Binding an EfeO-type cupredoxin-like domain with an antibody Fv

How do you grip a surface of loops and short helices where greasy side chains lie beside charged ones? Burying the first is generally favorable, while burying the second is costly unless they find partners. That is the problem posed by this EfeO-type cupredoxin-like domain-containing protein from a Candidatus Bathyarchaeota archaeon. All structures and binding effects here are model predictions, not experimental findings.

Target: MRPVGVGNTAVFTVVMADEGANVGFNGSKFQPPPWPVMNVTLGQNVIIHVINNDSVEAHGFQIATYFSQGLGQAGLAPGKCFDVRFTATIAGSFMVTCDIFCVIHQFMLDGVLNVSP

Starting binder: VH: EVQLQESGPSLVKPSQTLSLTCSVTGDSITNNWWSWIRKFPGNKLEYMGYIANNGGALYHPSLKSRISITRDTSKNQHYLQLSSVTTEDTATYYCANLLLEYWGEGTLVTVSA VL: DIVLTQSPATLSVTPGDSVSLSCRASQSIHFLLHWYQQKSHESPRLLIKYAKQSASGIPSRFSGSGSGTDFTLSINSVETEDFGMYFCQQIDEFPYTFGGGTKLEIK

Backbone model:
């Protein structure tokens, strides 16, 4: 995904869904891993708009190092949105996963945030 | 490194409950989703079900009336219980993570009168 | 349940031969197929994930191809340690079913 933002801010949208074109994270059921891929540079501010477009099930969202367990055990409720915000202060590749029970979990294990020096 | 080891009885009588333990070392069981798989005589594999990192579980439809997968986070173990066993449940039982990247050594369970 | 049909059931080869093992799904599973190897007296080992991606530590002579309903595991120049059982597994829909296996044996 290419970021959209103002100045030194990268902005992404991640849709979580259990039907339609976006099953998984941004349709990860239909895209070979890794998916989604979010690329930023060291020092950028990051905003990720997380949308749960599932009418029934809550879903989790976490990014290793940067946003771990931030939605808690309940996750993001059906139909709700949440903005994940951080500054990319550590370079590397970081897994983006669902961290709560869901029936499509196998599709929500292979997202990645890449932070380039 | 994550290591998995199954333990439990190797012989179970029909109508009893098969109970197995998977001991996990090298990481907390709350950091992964864990599964049980069995291999029947004749090399047939069956994915029995899994337990999520928060304790929720999903079971193979053919087993759901007699299977339970549970965990004890303080012992870093997860468990399989299969009730009302028959000789058709004779198999090698493996524990693993959700998508089967890490497997235990397996334990043969024979159901015999 | 999604049925995976592996063929052949047994494949007899000489070390150095190159071989292909087939897995066919009863409905499209896109790329959502994994391959495992199980040698005698060992636990299964993940070889190929998502039809084409090599698992960590797997020799480059193993490769996967295919999508939809037809999938192939290829072994280029079989080595003596490669003999054993090979299973495919789908992860498109729970329960995550396996194929019946292909036994790779020495000729």
């Amino acid at each position: 995904m290419r970021p959209v933002g103002v100045g030194n801010t990268a902005v992404f949208t991640v849709v979580m869904a259990d039907e339609g074109a976006n099953v998984g994270f941004n349709g990860s059921k239909f895209q070979p891993p890794p998916w989604p891929v979010m690329n930023v540079t060291l020092g950028q501010n990051v905003i990720i708009h997380v949308i749960n477009n599932d009418s029934v099930e809550a879903h989790g969202f976490q990014i290793a190092t940067y946003f771990s367990q931030g939605l808690g055990q309940a996750g993001l409720a059906p139909g709700k949105c949440f903005d994940v915000r951080f500054t990319a202060t550590i370079a590397g590749s970081f897994m983006v996963t669902c961290d709560i029970f869901c029936v499509i979990h196998q599709f929500m294990l292979d997202g990645v945030l890449n932070v380039s020096p | 490194e994550v290591q998995l080891q199954e333990s439990g009885p190797s012989l179970v009588k029909p109508s009893q409950t098969l109970s197995l333990t998977c001991s996990v070392t090298g990481d907390s069981i709350t950091n992964n989703w864990w599964s049980w798989i069995r291999k029947f005589p004749g090399n047939k594999l069956e994915y029995m079900g899994y337990i999520a990192n928060n304790g929720g579980a999903l079971y193979h439809p053919s087993l759901k009336s007699r299977i339970s997968i549970t965990r004890d986070t303080s012992k870093n173990q997860h468990y399989l219980q299969l009730s009302s066993v028959t000789t058709e449940d004779t198999a090698t039982y493996y524990c693993a993570n959700l998508l089967l990247e890490y497997w235990g050594e397996g334990t043969l369970v024979t159901v015999s009168a | 349940d999604i049925v995976l049909t592996q063929s052949p059931a047994t494949l007899s080869v000489t070390p150095g031969d190159s071989v292909s093992l087939s897995c066919r799904a009863s409905q499209s599973i896109h790329f959502l197929l994994h391959w495992y190897q199980q040698k005698s007296h060992e636990s299964p080992r993940l070889l190929i994930k998502y039809a084409k991606q090599s698992a960590s530590g797997i020799p480059s002579r193993f490769s996967g191809s295919g999508s939809g309903t037809d999938f192939t595991l290829s072994i280029n120049s079989v080595e003596t340690e490669d003999f054993g059982m090979y299973f495919c597994q789908q992860i498109d829909e729970f329960p995550y079913t396996f194929g019946g296996g292909t036994k790779l044996e020495i000729k």

Numbering runs sequentially along each chain. Binder residues are marked heavy or light, and the rest belong to the target. Each step is compared with the incumbent, the best design so far.

Are heavy Y50->A and light Q53->N together likely to strengthen binding? No, they probably weaken it greatly. Heavy Y50, in CDR-H2, packs against target F101, and light Q53, in CDR-L2, hydrogen-bonds to the backbone of target P33. Alanine removes the ring and asparagine shortens the reach, so either could be responsible. The variant cannot be placed reliably on the target, and the starting design stays.

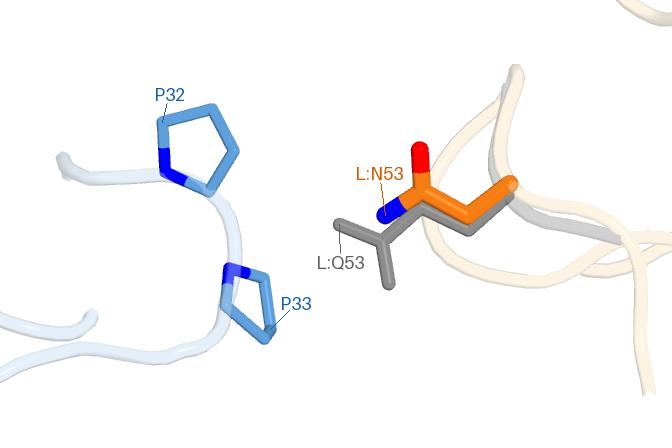
Light Q53->N near target P32 and P33, with the variant laid onto the earlier pose, the old side chain gray, the new one orange and target residues blue. Here and below, any dashes link polar atoms that lie close in one sampled model; the discussion ignores those that don't recur across predictions.

Is heavy L58->I a gain-of-affinity swap? No, it reduces predicted affinity. This CDR-H2 leucine also leans on target F101. Isoleucine is just as greasy but branches closer to the backbone, so shape may matter here. The variant's pose is uncertain, and leucine stays.

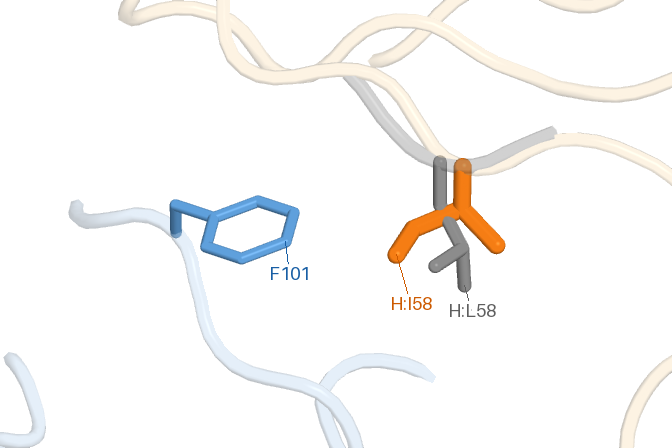
Heavy L58->I beside target F101.

Would heavy A52->P make the binder better? Probably not; it looks far worse. Heavy A52 is another CDR-H2 contact with target F101. Proline adds bulk, restricts the backbone and removes an amide hydrogen, any of which might disturb the fit. No dependable pose emerges, and the swap is dropped.

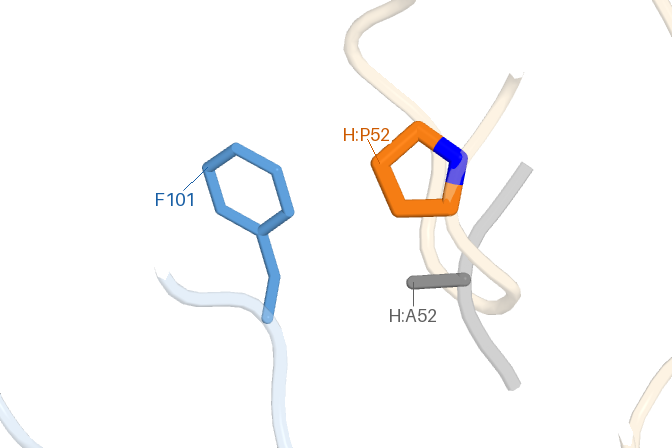
Heavy A52->P beside target F101.

What do heavy Y50->L and heavy L58->I do to the interaction? They are predicted to loosen it severely. Both alter side chains resting on target F101, and the model no longer settles on a pose. The isoleucine alone costs less, which suggests that leucine is a poor substitute for the tyrosine. Neither is kept.

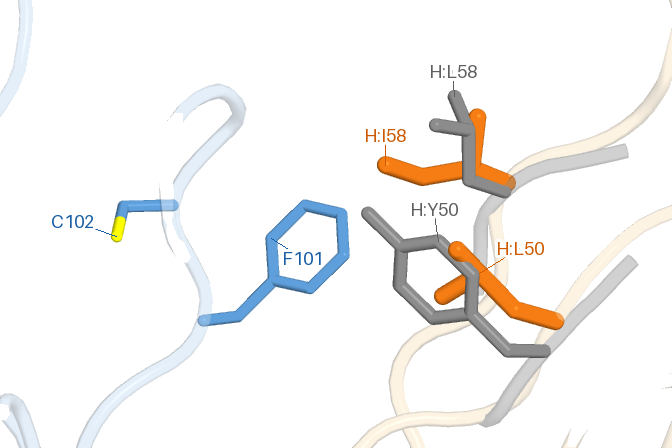
Heavy Y50->L and heavy L58->I with target F101 and C102.

How is binding affected by light Y50->I? Very negatively, in the prediction. This CDR-L2 tyrosine packs on target P33 and hydrogen-bonds to target D110. Isoleucine offers neither a flat face for the proline nor a hydroxyl for the carboxylate, which plausibly explains why no clear pose is found. The incumbent stands.

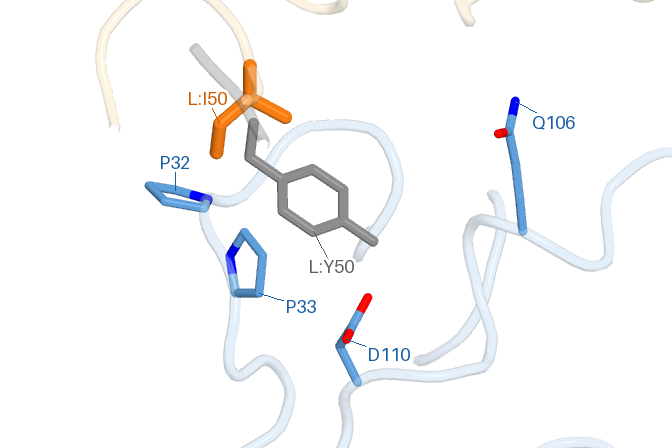
Light Y50->I among target P32, P33, Q106 and D110.

If we introduce heavy L58->I with light F31->Y, does binding go down? Yes, it is predicted to drop steeply. Light F31, in CDR-L1, lies against target K29, F30, Q31 and P32. The pair fares worse than the isoleucine alone, hinting that the added hydroxyl is unwelcome, though there is no trustworthy pose to show why. Both swaps are discarded.

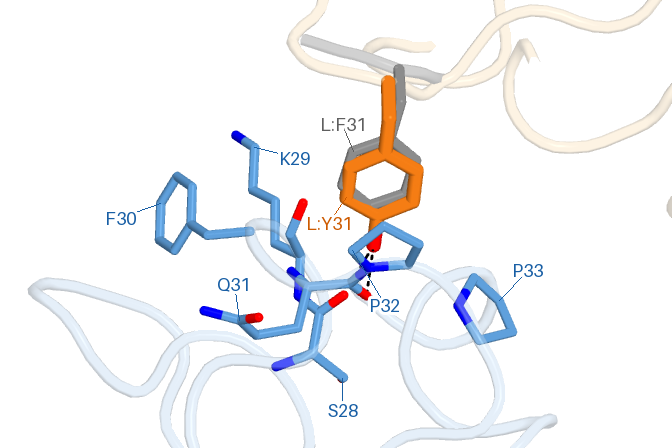
Light F31->Y along target S28 through P33.

Are heavy I29->R and heavy W33->F likely to strengthen binding? Yes, likely. Both sit in CDR-H1, where heavy 29 makes no lasting target contact before or after. Heavy F33 covers target I100, F101 and H105 as the tryptophan did, and heavy Y50 gains a hydrogen bond to the backbone of target C102. The smaller ring may let the surfaces settle together, but the swaps arrive as a pair and neither can take the credit. Both enter the new incumbent.

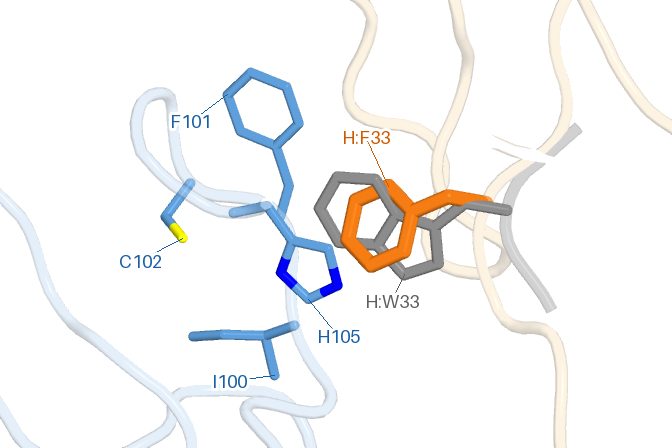
Heavy W33->F with target I100, F101, C102 and H105.

Is heavy N32->D a gain-of-affinity swap? No, predicted affinity is about the same. The CDR-H1 asparagine only grazes target Q62 and D99, and the aspartate makes no consistent contact. The position seems too peripheral for the added charge to matter much, and asparagine remains.

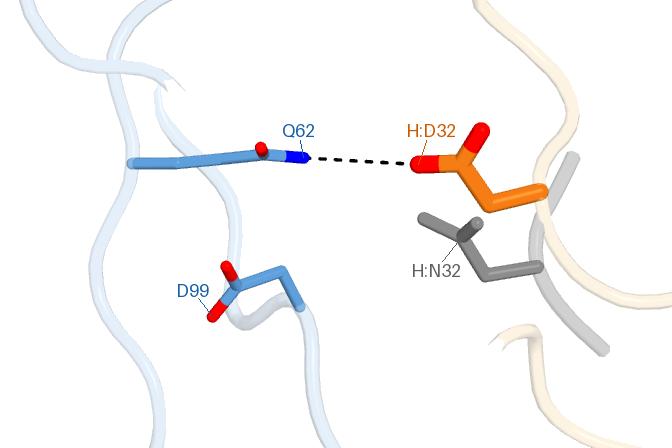
Heavy N32->D near target Q62 and D99.

Would heavy Y50->T make the binder better? Probably not; it looks much worse. The tyrosine now both packs on target F101 and bonds to the C102 backbone. Threonine has a hydroxyl but is probably too short for either job, and its pose is unresolved. Together with the alanine and leucine variants, this points to a need for the long aromatic side chain, which stays.

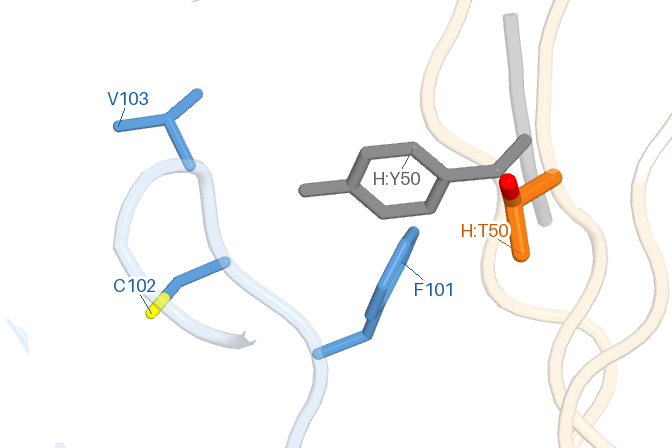
Heavy Y50->T with target F101, C102 and V103.

What do heavy F33->H and light F31->Y do to the interaction? They are expected to loosen it sharply. Heavy F33 rests on target I100, F101 and H105, and light F31 on target F30, Q31 and P32. Each swap makes a packing ring more polar, which may make it costlier to bury. No convincing pose results, the blame cannot be divided, and both phenylalanines remain.

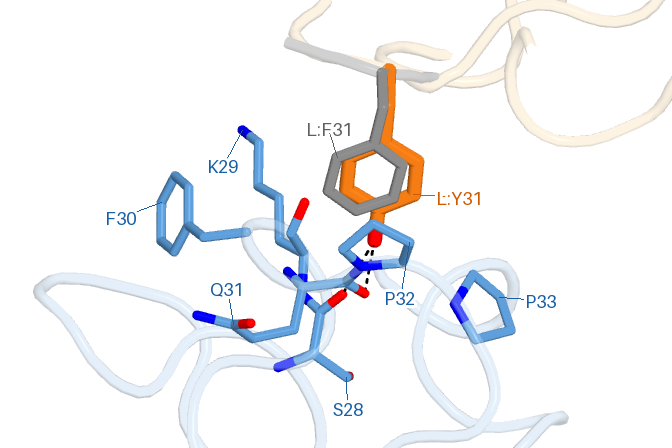
Light F31->Y against the target stretch from S28 to P33.

How is binding affected by light Y96->R? Negatively, and by a wide predicted margin. This CDR-L3 tyrosine both packs on target Q106 and hydrogen-bonds to it. Arginine can donate hydrogen bonds too, but it puts a flexible, charged chain where a rigid ring met a neutral partner, a likely mismatch. The model cannot place the variant with confidence, so tyrosine stays.

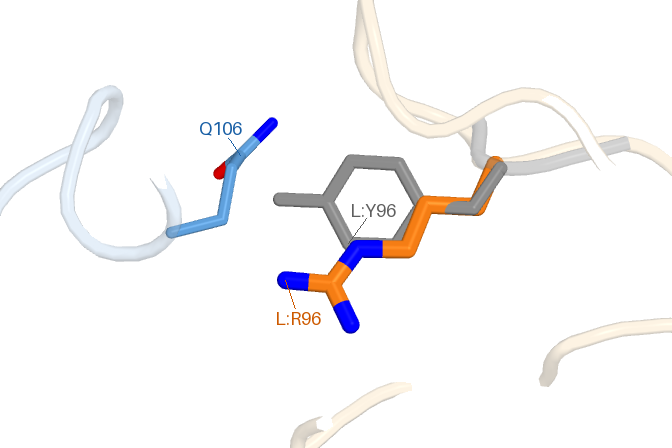
Light Y96->R beside target Q106.

If we introduce heavy L98->F, does binding go down? No, it is predicted to rise substantially. The CDR-H3 leucine touches only target H105, while phenylalanine reaches H105, Q106 and L109. Heavy L58 also picks up target V103. The broader ring appears to fill space that leucine leaves open, and this variant becomes the incumbent.

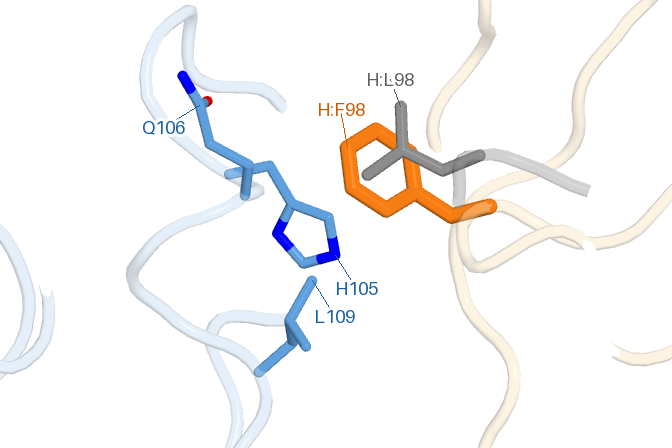
Heavy L98->F with target H105, Q106 and L109.

Is heavy L99->R likely to strengthen binding? Yes, likely. This neighboring CDR-H3 leucine simply packs on target L109. Arginine keeps that packing, adds a hydrogen bond to the L109 backbone and forms a salt bridge with target D110. A long hydrocarbon stem with a positive tip seems well suited to a leucine next to an acid. The swap is carried forward.

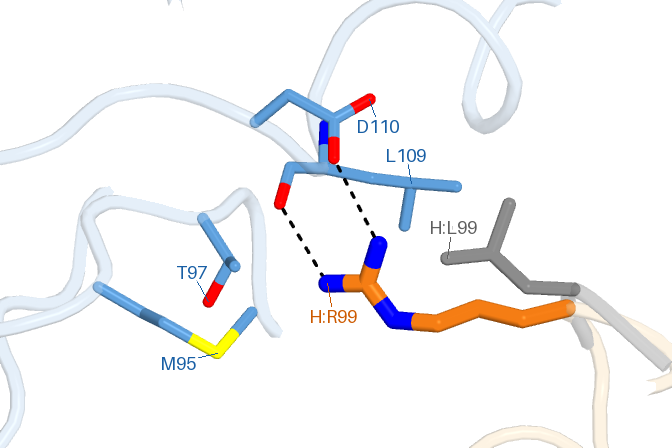
Heavy L99->R among target M95, T97, L109 and D110.

Is light D92->E a gain-of-affinity swap? No, computed affinity is essentially unchanged. In CDR-L3, either acid forms a salt bridge with target K29, although the glutamate variant loses the hydrogen bond from its own backbone to target Q106. The charge pairing apparently tolerates the extra length. The incumbent keeps aspartate.

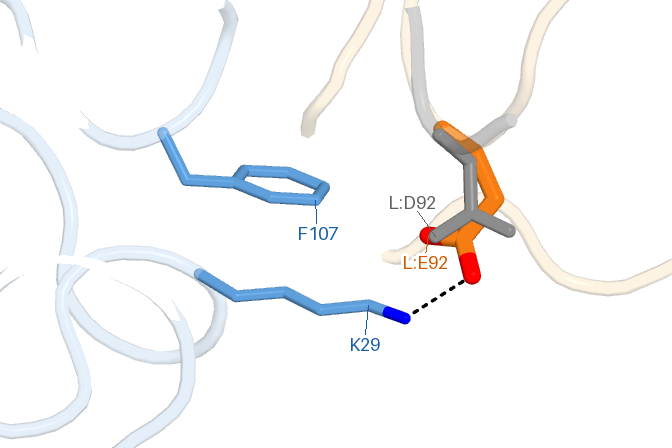
Light D92->E near target K29 and F107.

Would heavy F33->T make the binder better? Probably not; it looks far worse. Phenylalanine spans target D99, I100, F101 and H105, whereas threonine retains only H105. Heavy N54 gains packing on target Q73, but light Y50 loses its packing on target D110. The small side chain probably leaves too much of the target loop uncovered, and the swap is rejected.

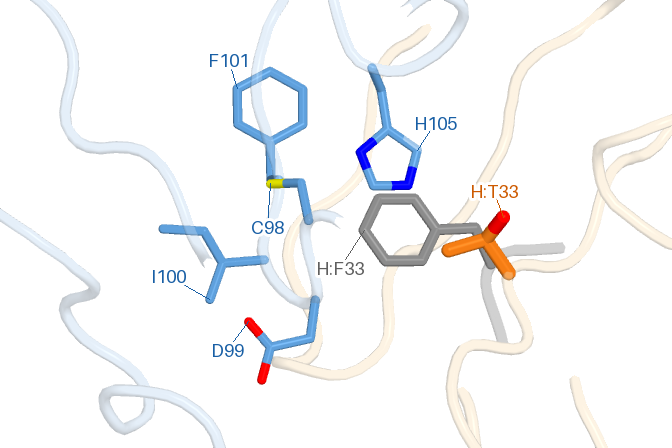
Heavy F33->T with target C98, D99, I100, F101 and H105.

The best design overall carries heavy I29->R, W33->F, L98->F and L99->R, with the light chain unchanged. It is predicted to bind far better than the start, and its modelled interface is confident.

Final binder: VH: EVQLQESGPSLVKPSQTLSLTCSVTGDSRTNNFWSWIRKFPGNKLEYMGYIANNGGALYHPSLKSRISITRDTSKNQHYLQLSSVTTEDTATYYCANFRLEYWGEGTLVTVSA VL: DIVLTQSPATLSVTPGDSVSLSCRASQSIHFLLHWYQQKSHESPRLLIKYAKQSASGIPSRFSGSGSGTDFTLSINSVETEDFGMYFCQQIDEFPYTFGGGTKLEIK

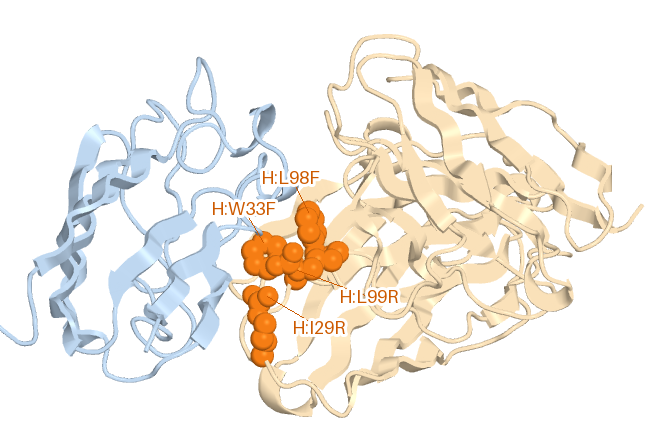
The whole final complex, with the target pale blue, the binder pale orange and side chains that differ from the start as orange spheres.

What does this target want from a binder? The predictions favor enclosing target F101 with phenylalanine at heavy 33, tyrosine at heavy 50, alanine at heavy 52 and leucine at heavy 58. They favor phenylalanine at heavy 98 across target H105, Q106 and L109, and arginine at heavy 99 to pair with target D110. On the light chain, they favor phenylalanine at 31 along target K29 to P32, tyrosine at 50 for target P33 and D110, tyrosine at 96 for target Q106, and either acid at 92 facing target K29.

They argue against trading the contacting rings for small, aliphatic or charged side chains, and against proline at heavy 52 or isoleucine at heavy 58. More polar rings at heavy 33 and light 31, and a shorter amide at light 53, are also suspect, though each appears only alongside another swap.